Antibody variants against rubredoxin

A binder at this site on rubredoxin, a small iron-binding protein from Pseudomonadota, faces mixed chemistry. Tryptophans and a valine on the strands lie among loops bearing prolines, cysteines and charged groups, so the antibody must cover nonpolar surface without leaving buried polar atoms unpaired.

Target sequence: MGQPRFEGSYLGDRARLPDGARLECKICWWVYDPAEGDPVWQIEPGTPFTALPAHWRCPQCDGAADQFMVLGEDAA

Starting antibody Fv: VH: QVQLVQSGAEVKKPGASVKVSCKASGYTSTAYQIHWVRQAPGQGLEWMGYINLHNGYTKYAQNFQDRVTMTRDTSISTAYMELSRLRSDDTAVYYCARMGGGESPGFFAYWGQGTTVTVSS VL: DIVMSQSPSSLSASVGDRVTITCKSSQSVYDSDLDINFFAWYQQKPGKSPKLLIYWASTRESGVPDRFSGSGSGTDFTLTISSLQPEDFATYYCQQTFYGMTFGQGTKLEIK

Structure prediction before any mutation:
């Protein structure tokens, strides 16, 4: 039985996210990488996902932050 | 509006590599991924992976992980897919595709015209 | 990997017929938090690129005629064409995007 690609889901629970974790939007597959930041929202490189503004949304599909999932290799 | 225009047909010998381009136009800005999907003659669709045109992040399907390289040139809004160590069963039409934004997010609303790659011995 | 199994592999039908194509995924593609199925249907005519018909299992893409409808949830999905037209001759593919990305093997619809 295969595992969902959403293993390690953030679901808005900050305590479950390593600072360097990369997260993928489960709707559109856009990846937030802390090393890159997010120039659309003017998020500087080095910003952990948990430090994003409360109103931050996926720059590709406008999805909410709680629909982002930790990439399997970055899960704690 | 949104257009994905691919490079022309290729004929290759086994063991060679092929590099297909996909030029995106008709939208103003974004971090959209370009996905690659191939279709062998008379067969179904097989997802190969994607590249984010903005930051170069890639994700490859496991079956192609060791043979595919996706790159981009942001100055001309173009994605590239290179498949190496070609075999005759790599003969297929290769499509680039983009997901819909706010209308059909996560599904391929836009497709290139396809690039036929023929691998013959 | 998740398997997407379409039925039938092919069928012939007459203009005006109601046609049903099914797709079964080996694992559920329903997300209860979002209340959506990560599932779509595509149409592909010979020599053409695929065209998105239905996304989230039941939502028609813009410009798709209302004779096309999608239904189902979890593992079992159905595409229905309520009154078949000559231009509906095509191959139809299901797709899931919950566990990576996988297409069904296709259903070829021939019009008598």

Residues are numbered sequentially along each chain. All structures are predictions, and every change in binding is computed from them rather than measured. Each round compares a variant with the parent, the best design so far.

Round 1 makes heavy-chain Gly102→Lys in CDR-H3, where the glycine has no lasting contact with the target. Computed binding goes up, and the edit is carried forward. The lysine lies against target Gln60 and Cys61, suggesting that a long side chain reaches surface that glycine leaves uncovered.

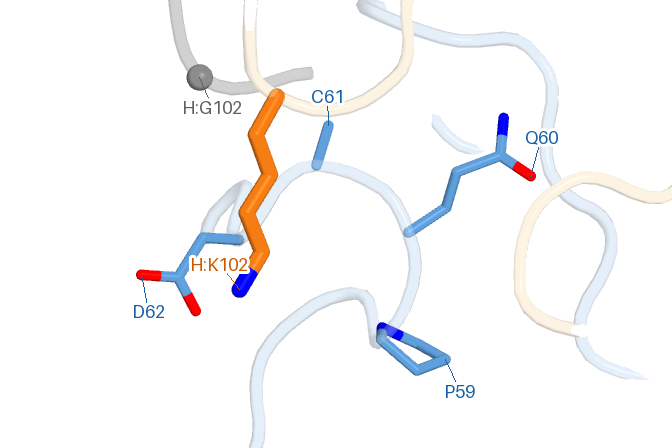
Heavy-chain Gly102→Lys beside target Gln60 and Cys61, with the old residue gray, the new one orange and the target blue. Here and below, any dashes link polar atoms that lie close in one sampled model; some don't hold up in repeat predictions, and the text doesn't count them.

Round 2 tries heavy-chain Met99→Pro in CDR-H3, replacing a side chain that rests on target Cys28 and Trp29. Predicted binding is about the same, so the parent stays. Proline only grazes target Gln60, which suggests that the methionine's contacts are dispensable.

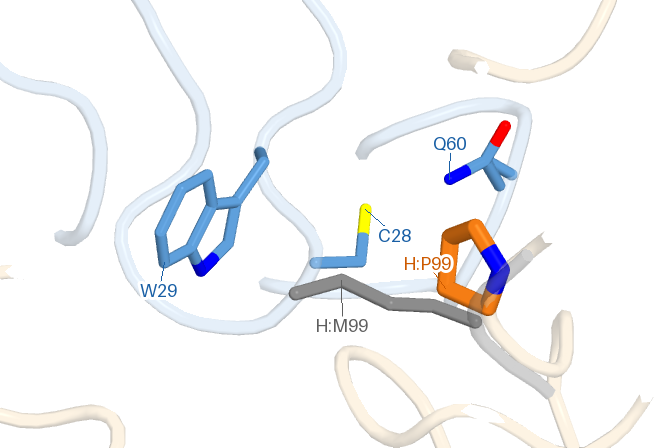
Heavy-chain Met99→Pro with target Cys28, Trp29 and Gln60.

In round 3, heavy-chain Gly106→Asp alters a CDR-H3 residue whose backbone hydrogen-bonds to that of target Ile27. The variant is predicted to bind far worse and is dropped. Its pose is too uncertain to assign contacts. Such a close backbone approach may leave no room for a side chain, especially a charged one.

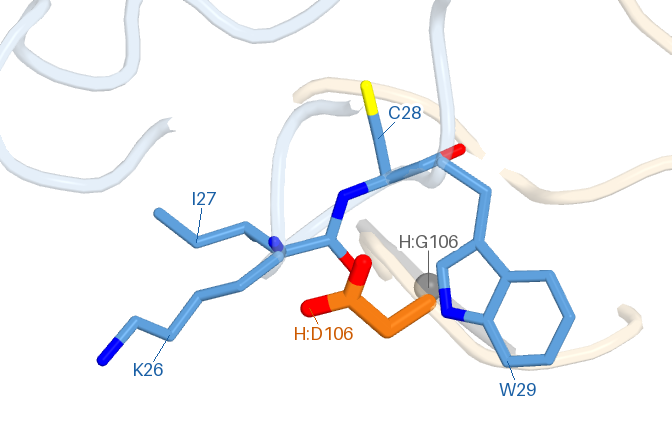
Heavy-chain Gly106→Asp laid onto the parent's pose, near target Lys26 through Trp29.

Round 4 puts heavy-chain Lys102→Arg at the position touching target Gln60 and Cys61. The predicted effect is neutral, and lysine stays. Arginine contacts target Cys61 and forms a salt bridge with neighboring Asp62. Either long, basic residue seems to serve, perhaps because an ion pair barely repays the cost of shedding water.

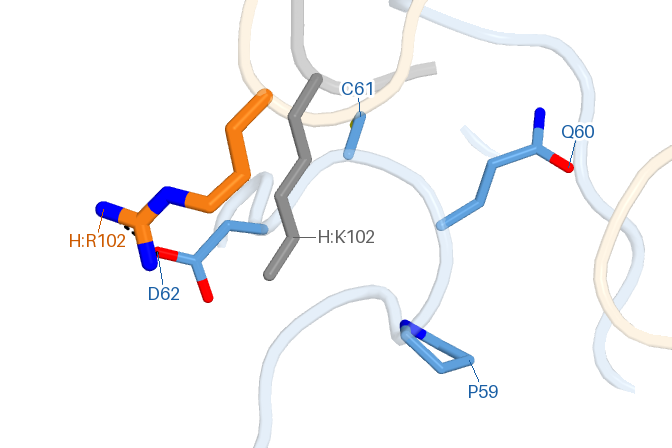
Heavy-chain Lys102→Arg alongside target Pro59 through Asp62.

Round 5 moves to CDR-L1 with light-chain Asp33→Glu, where the aspartate just brushes target Gln67. Computed binding holds level, and the edit is not kept. The longer glutamate makes a salt bridge with target Lys26, possibly adding little because light-chain Asp31 already pairs with that lysine.

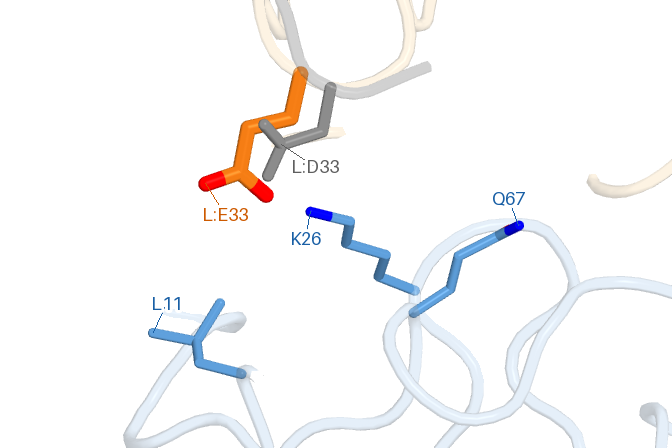
Light-chain Asp33→Glu with target Leu11, Lys26 and Gln67.

In round 6, light-chain Tyr99→Leu removes a CDR-L3 ring lying along target Gly2, Gln3 and Pro4. The variant is predicted to bind about as well, and the parent stands. Leucine finds no stable partner. Elsewhere, heavy-chain Lys102 gains a salt bridge to target Asp62 while heavy-chain Tyr50 loses its hydrogen bond to target Glu24, among other shifts that may cancel out.

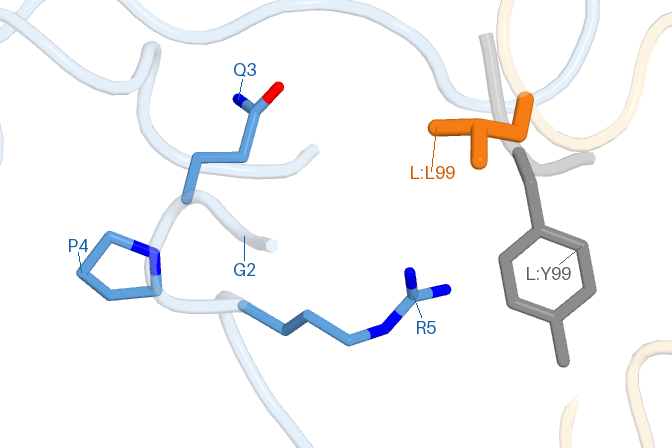
Light-chain Tyr99→Leu beside target Gly2 through Arg5.

Round 7 tests light-chain Gln27→Asp in CDR-L1, where glutamine touches target Met1. There is little predicted effect, so glutamine remains. Aspartate makes no persistent contact, and light-chain Tyr99 loses touch with target Gln3. The target's N-terminus probably contributes little, as is common for chain ends.

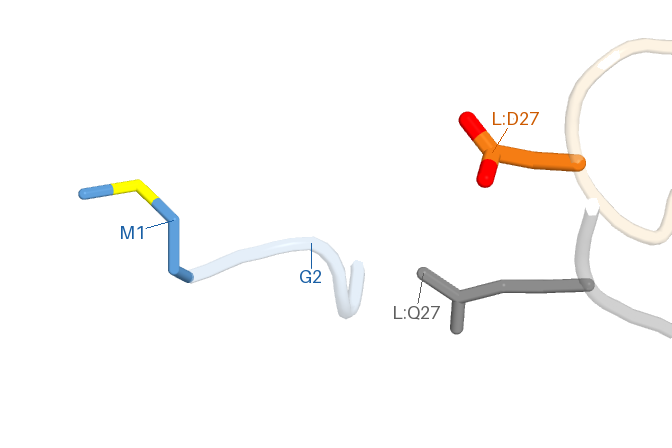
Light-chain Gln27→Asp near target Met1 and Gly2.

Round 8 makes heavy-chain Asn55→Arg in CDR-H2, where asparagine sits against target Glu36. Computed binding hardly moves, and the parent is retained. Arginine rests on the same glutamate without a salt bridge, so its charge apparently goes unused.

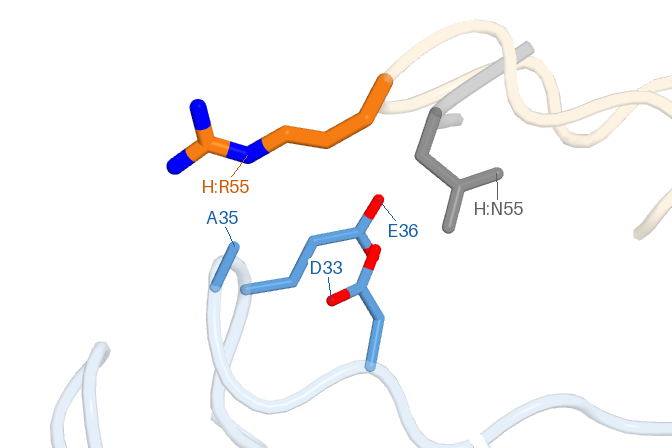
Heavy-chain Asn55→Arg with target Asp33, Ala35 and Glu36.

In round 9, light-chain Phe98→Ser changes a CDR-L3 residue joined to target Arg5 by a hydrogen bond between backbones. Predicted binding is similar, and the edit is set aside. Serine has no regular contact with the target, again suggesting that this N-terminal stretch carries little weight.

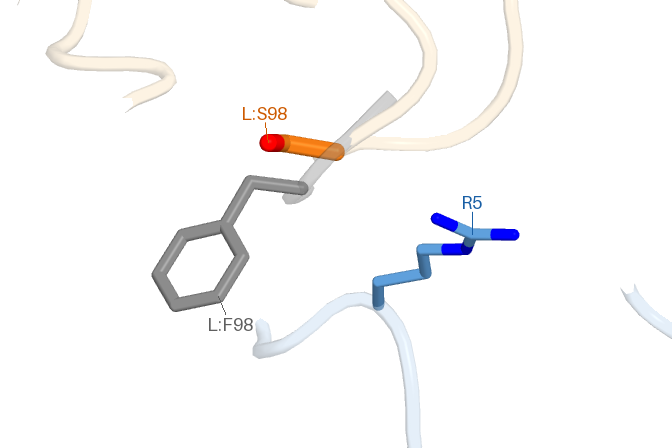
Light-chain Phe98→Ser next to target Arg5.

Round 10 tries heavy-chain Tyr57→Val in CDR-H2, where the ring spans target Arg22, Val31 and Leu71. The predicted effect is negligible, and tyrosine stays. Valine reaches only target Val31, but heavy-chain Tyr50 now touches that residue too, which may compensate.

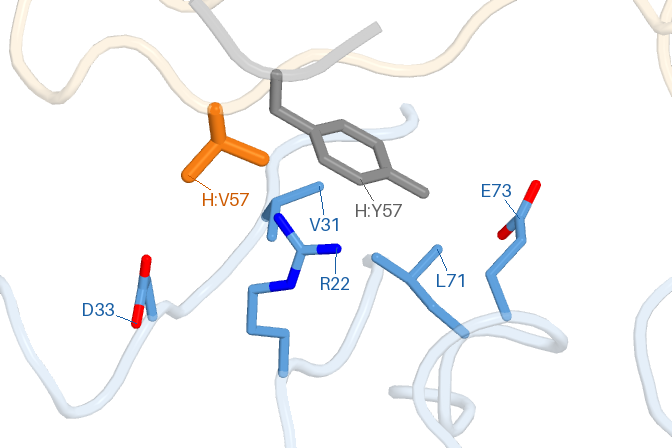
Heavy-chain Tyr57→Val among target Arg22, Val31 and Leu71.

Round 11 brings heavy-chain Gln33→Asn to CDR-H1. The glutamine leans on target Trp29 and hydrogen-bonds to its backbone and to target Gln60. The variant is predicted to bind better and becomes the parent. Asparagine links to target Gln60 through a backbone hydrogen bond, while heavy-chain Tyr50 picks up the bond to the target Trp29 backbone. The shorter amide may let these polar groups align better, although heavy-chain His35 and Pro105 lose contact with target Trp29 and Cys61, respectively.

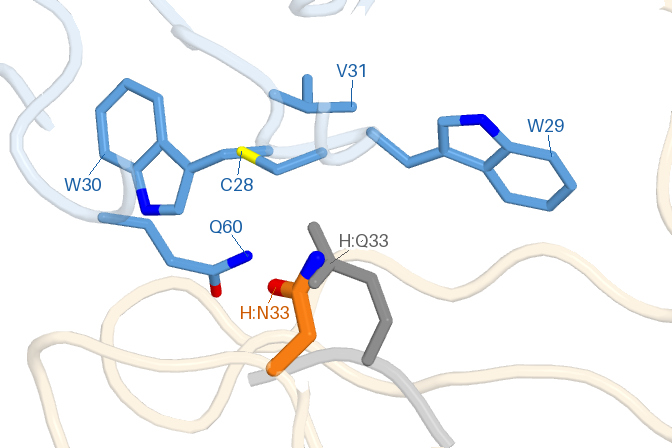
Heavy-chain Gln33→Asn with target Trp29, Trp30 and Gln60.

In round 12, light-chain Gly100→Phe adds a ring in CDR-L3, where glycine scarcely reaches target Trp29. Computed binding is essentially unchanged, and glycine is retained. Phenylalanine makes the same marginal contact, so its ring presumably covers little of the target.

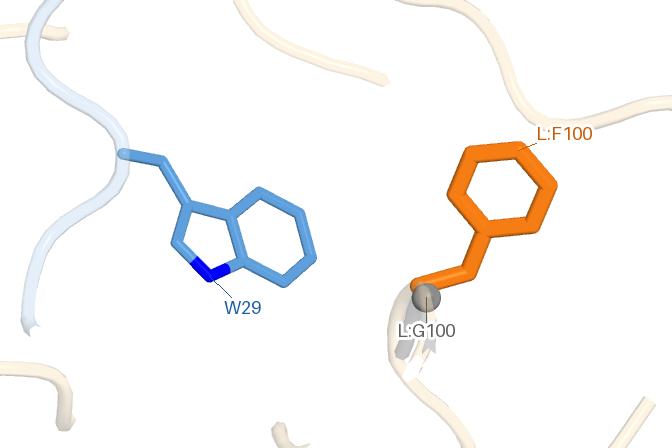
Light-chain Gly100→Phe near target Trp29.

Round 13 places a polar group at that same fringe of target Trp29 with light-chain Gly100→Gln. The predicted effect is again neutral, leaving the parent in place. Glutamine also only skims the tryptophan, consistent with a peripheral position.

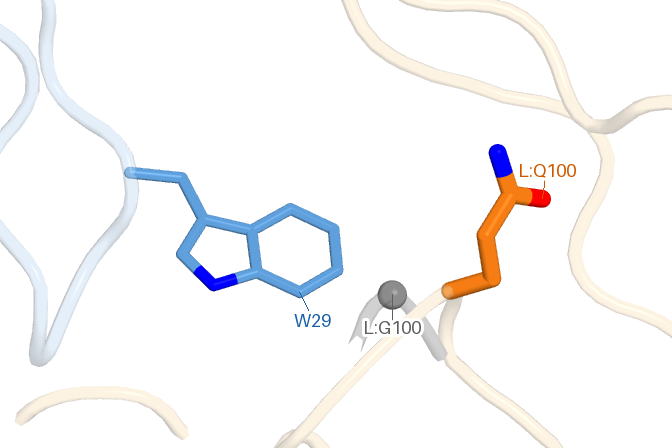
Light-chain Gly100→Gln near target Trp29.

Round 14 repeats heavy-chain Asn55→Arg on the current parent, where asparagine touches target Glu36 and also hydrogen-bonds to the backbone of target Val31. Computed binding goes down, and the edit is discarded. Arginine forms salt bridges with target Asp33 and Glu36 but gives up the backbone bond. That bond, absent from the parent in round 8, may be worth more here than the new ion pairs.

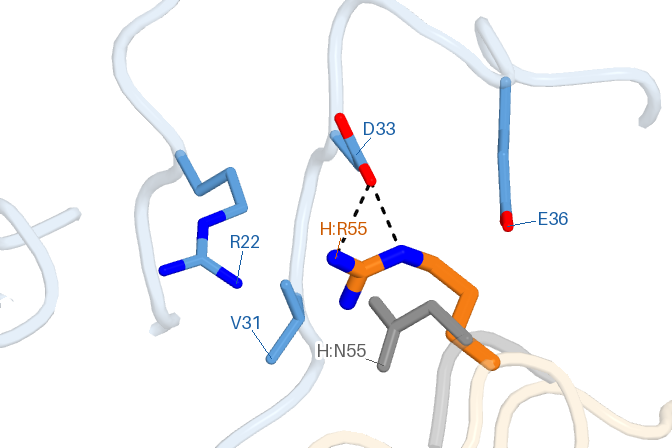
Heavy-chain Asn55→Arg with target Val31, Asp33 and Glu36, the parent laid onto the variant's pose.

Round 15 makes light-chain Tyr99→Met, at a tyrosine that in this parent only brushes target Gly2. The variant is predicted to bind much as before and is not adopted. Methionine settles on no target residue, but there seems to be little contact to lose.

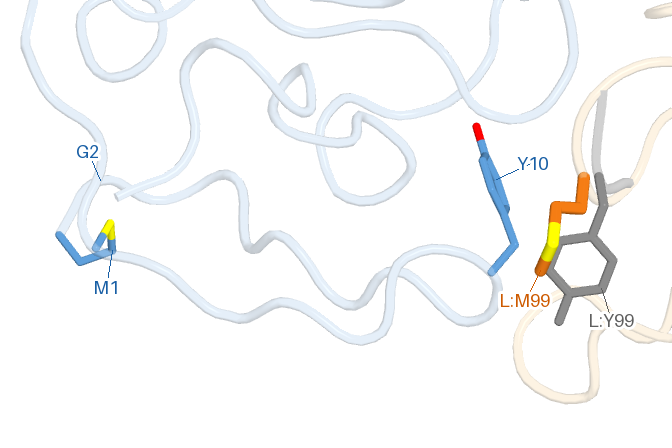
Light-chain Tyr99→Met with target Met1, Gly2 and Tyr10.

In round 16, light-chain Tyr99→Trp enlarges the same ring at the edge of target Gly2. Computed binding stays flat, and tyrosine remains. Tryptophan touches that glycine just as lightly. Together with leucine and methionine, it points to a position with little preference among bulky side chains.

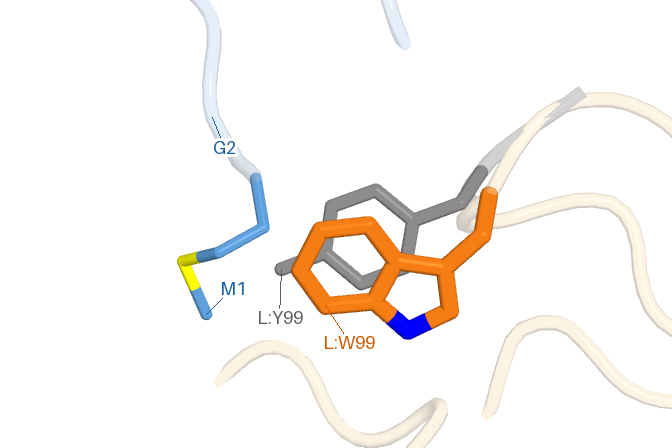
Light-chain Tyr99→Trp beside target Met1 and Gly2.

Round 17 tests heavy-chain Ala31→Ile in CDR-H1, where alanine makes glancing contact with target Trp30, Val40 and Gln60. The predicted effect is positive, and the edit is kept. Isoleucine nestles against target Pro39, Val40, Pro59 and Gln60, and its backbone hydrogen-bonds to target Trp30. Covering this largely nonpolar patch probably outweighs the hydrogen bonds lost from heavy-chain Tyr50 to target Glu24 and from heavy-chain Asn55 to target Val31.

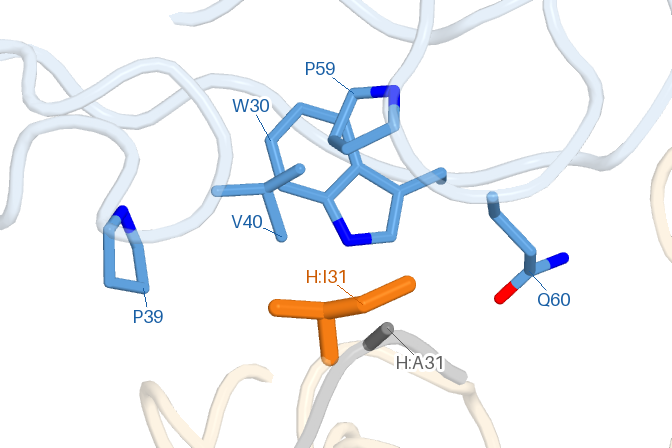
Heavy-chain Ala31→Ile among target Trp30, Pro39, Val40, Pro59 and Gln60.

The best design of the series carries heavy-chain Ala31→Ile/Gln33→Asn/Gly102→Lys. It is predicted to bind far better than the start, with moderate confidence in the modelled interface.

Final sequence: VH: QVQLVQSGAEVKKPGASVKVSCKASGYTSTIYNIHWVRQAPGQGLEWMGYINLHNGYTKYAQNFQDRVTMTRDTSISTAYMELSRLRSDDTAVYYCARMGGKESPGFFAYWGQGTTVTVSS VL: DIVMSQSPSSLSASVGDRVTITCKSSQSVYDSDLDINFFAWYQQKPGKSPKLLIYWASTRESGVPDRFSGSGSGTDFTLTISSLQPEDFATYYCQQTFYGMTFGQGTKLEIK

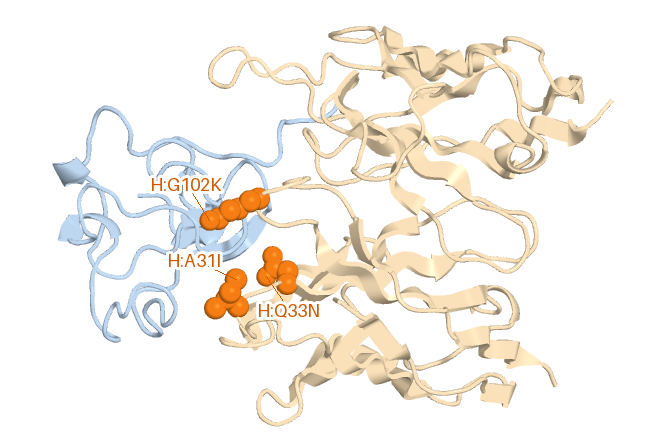
The final complex, with rubredoxin pale blue, the antibody pale orange and side chains that differ from the start as orange spheres.

The predictions favor a binder whose heavy chain fits closely around target Trp29, Trp30 and the Pro59 to Asp62 loop. That means a branched nonpolar side chain at heavy-chain position 31, a short amide at 33, and a long basic residue at 102, where lysine and arginine do about equally well. Heavy-chain Trp47 and Tyr50 and light-chain Met101 surround target Trp29, while heavy-chain Lys59 and light-chain Asp31 pair with target Glu24 and Lys26, respectively, though no round edits these positions.

The predictions also favor keeping glycine at heavy-chain position 106, where aspartate is very costly, and asparagine at 55, where arginine is neutral or harmful depending on the parent. Light-chain positions near the target's N-terminus tolerate the edits tried but offer no gain. Extra salt bridges do not by themselves raise computed binding here, so side chains are best chosen first for how they fit the surface.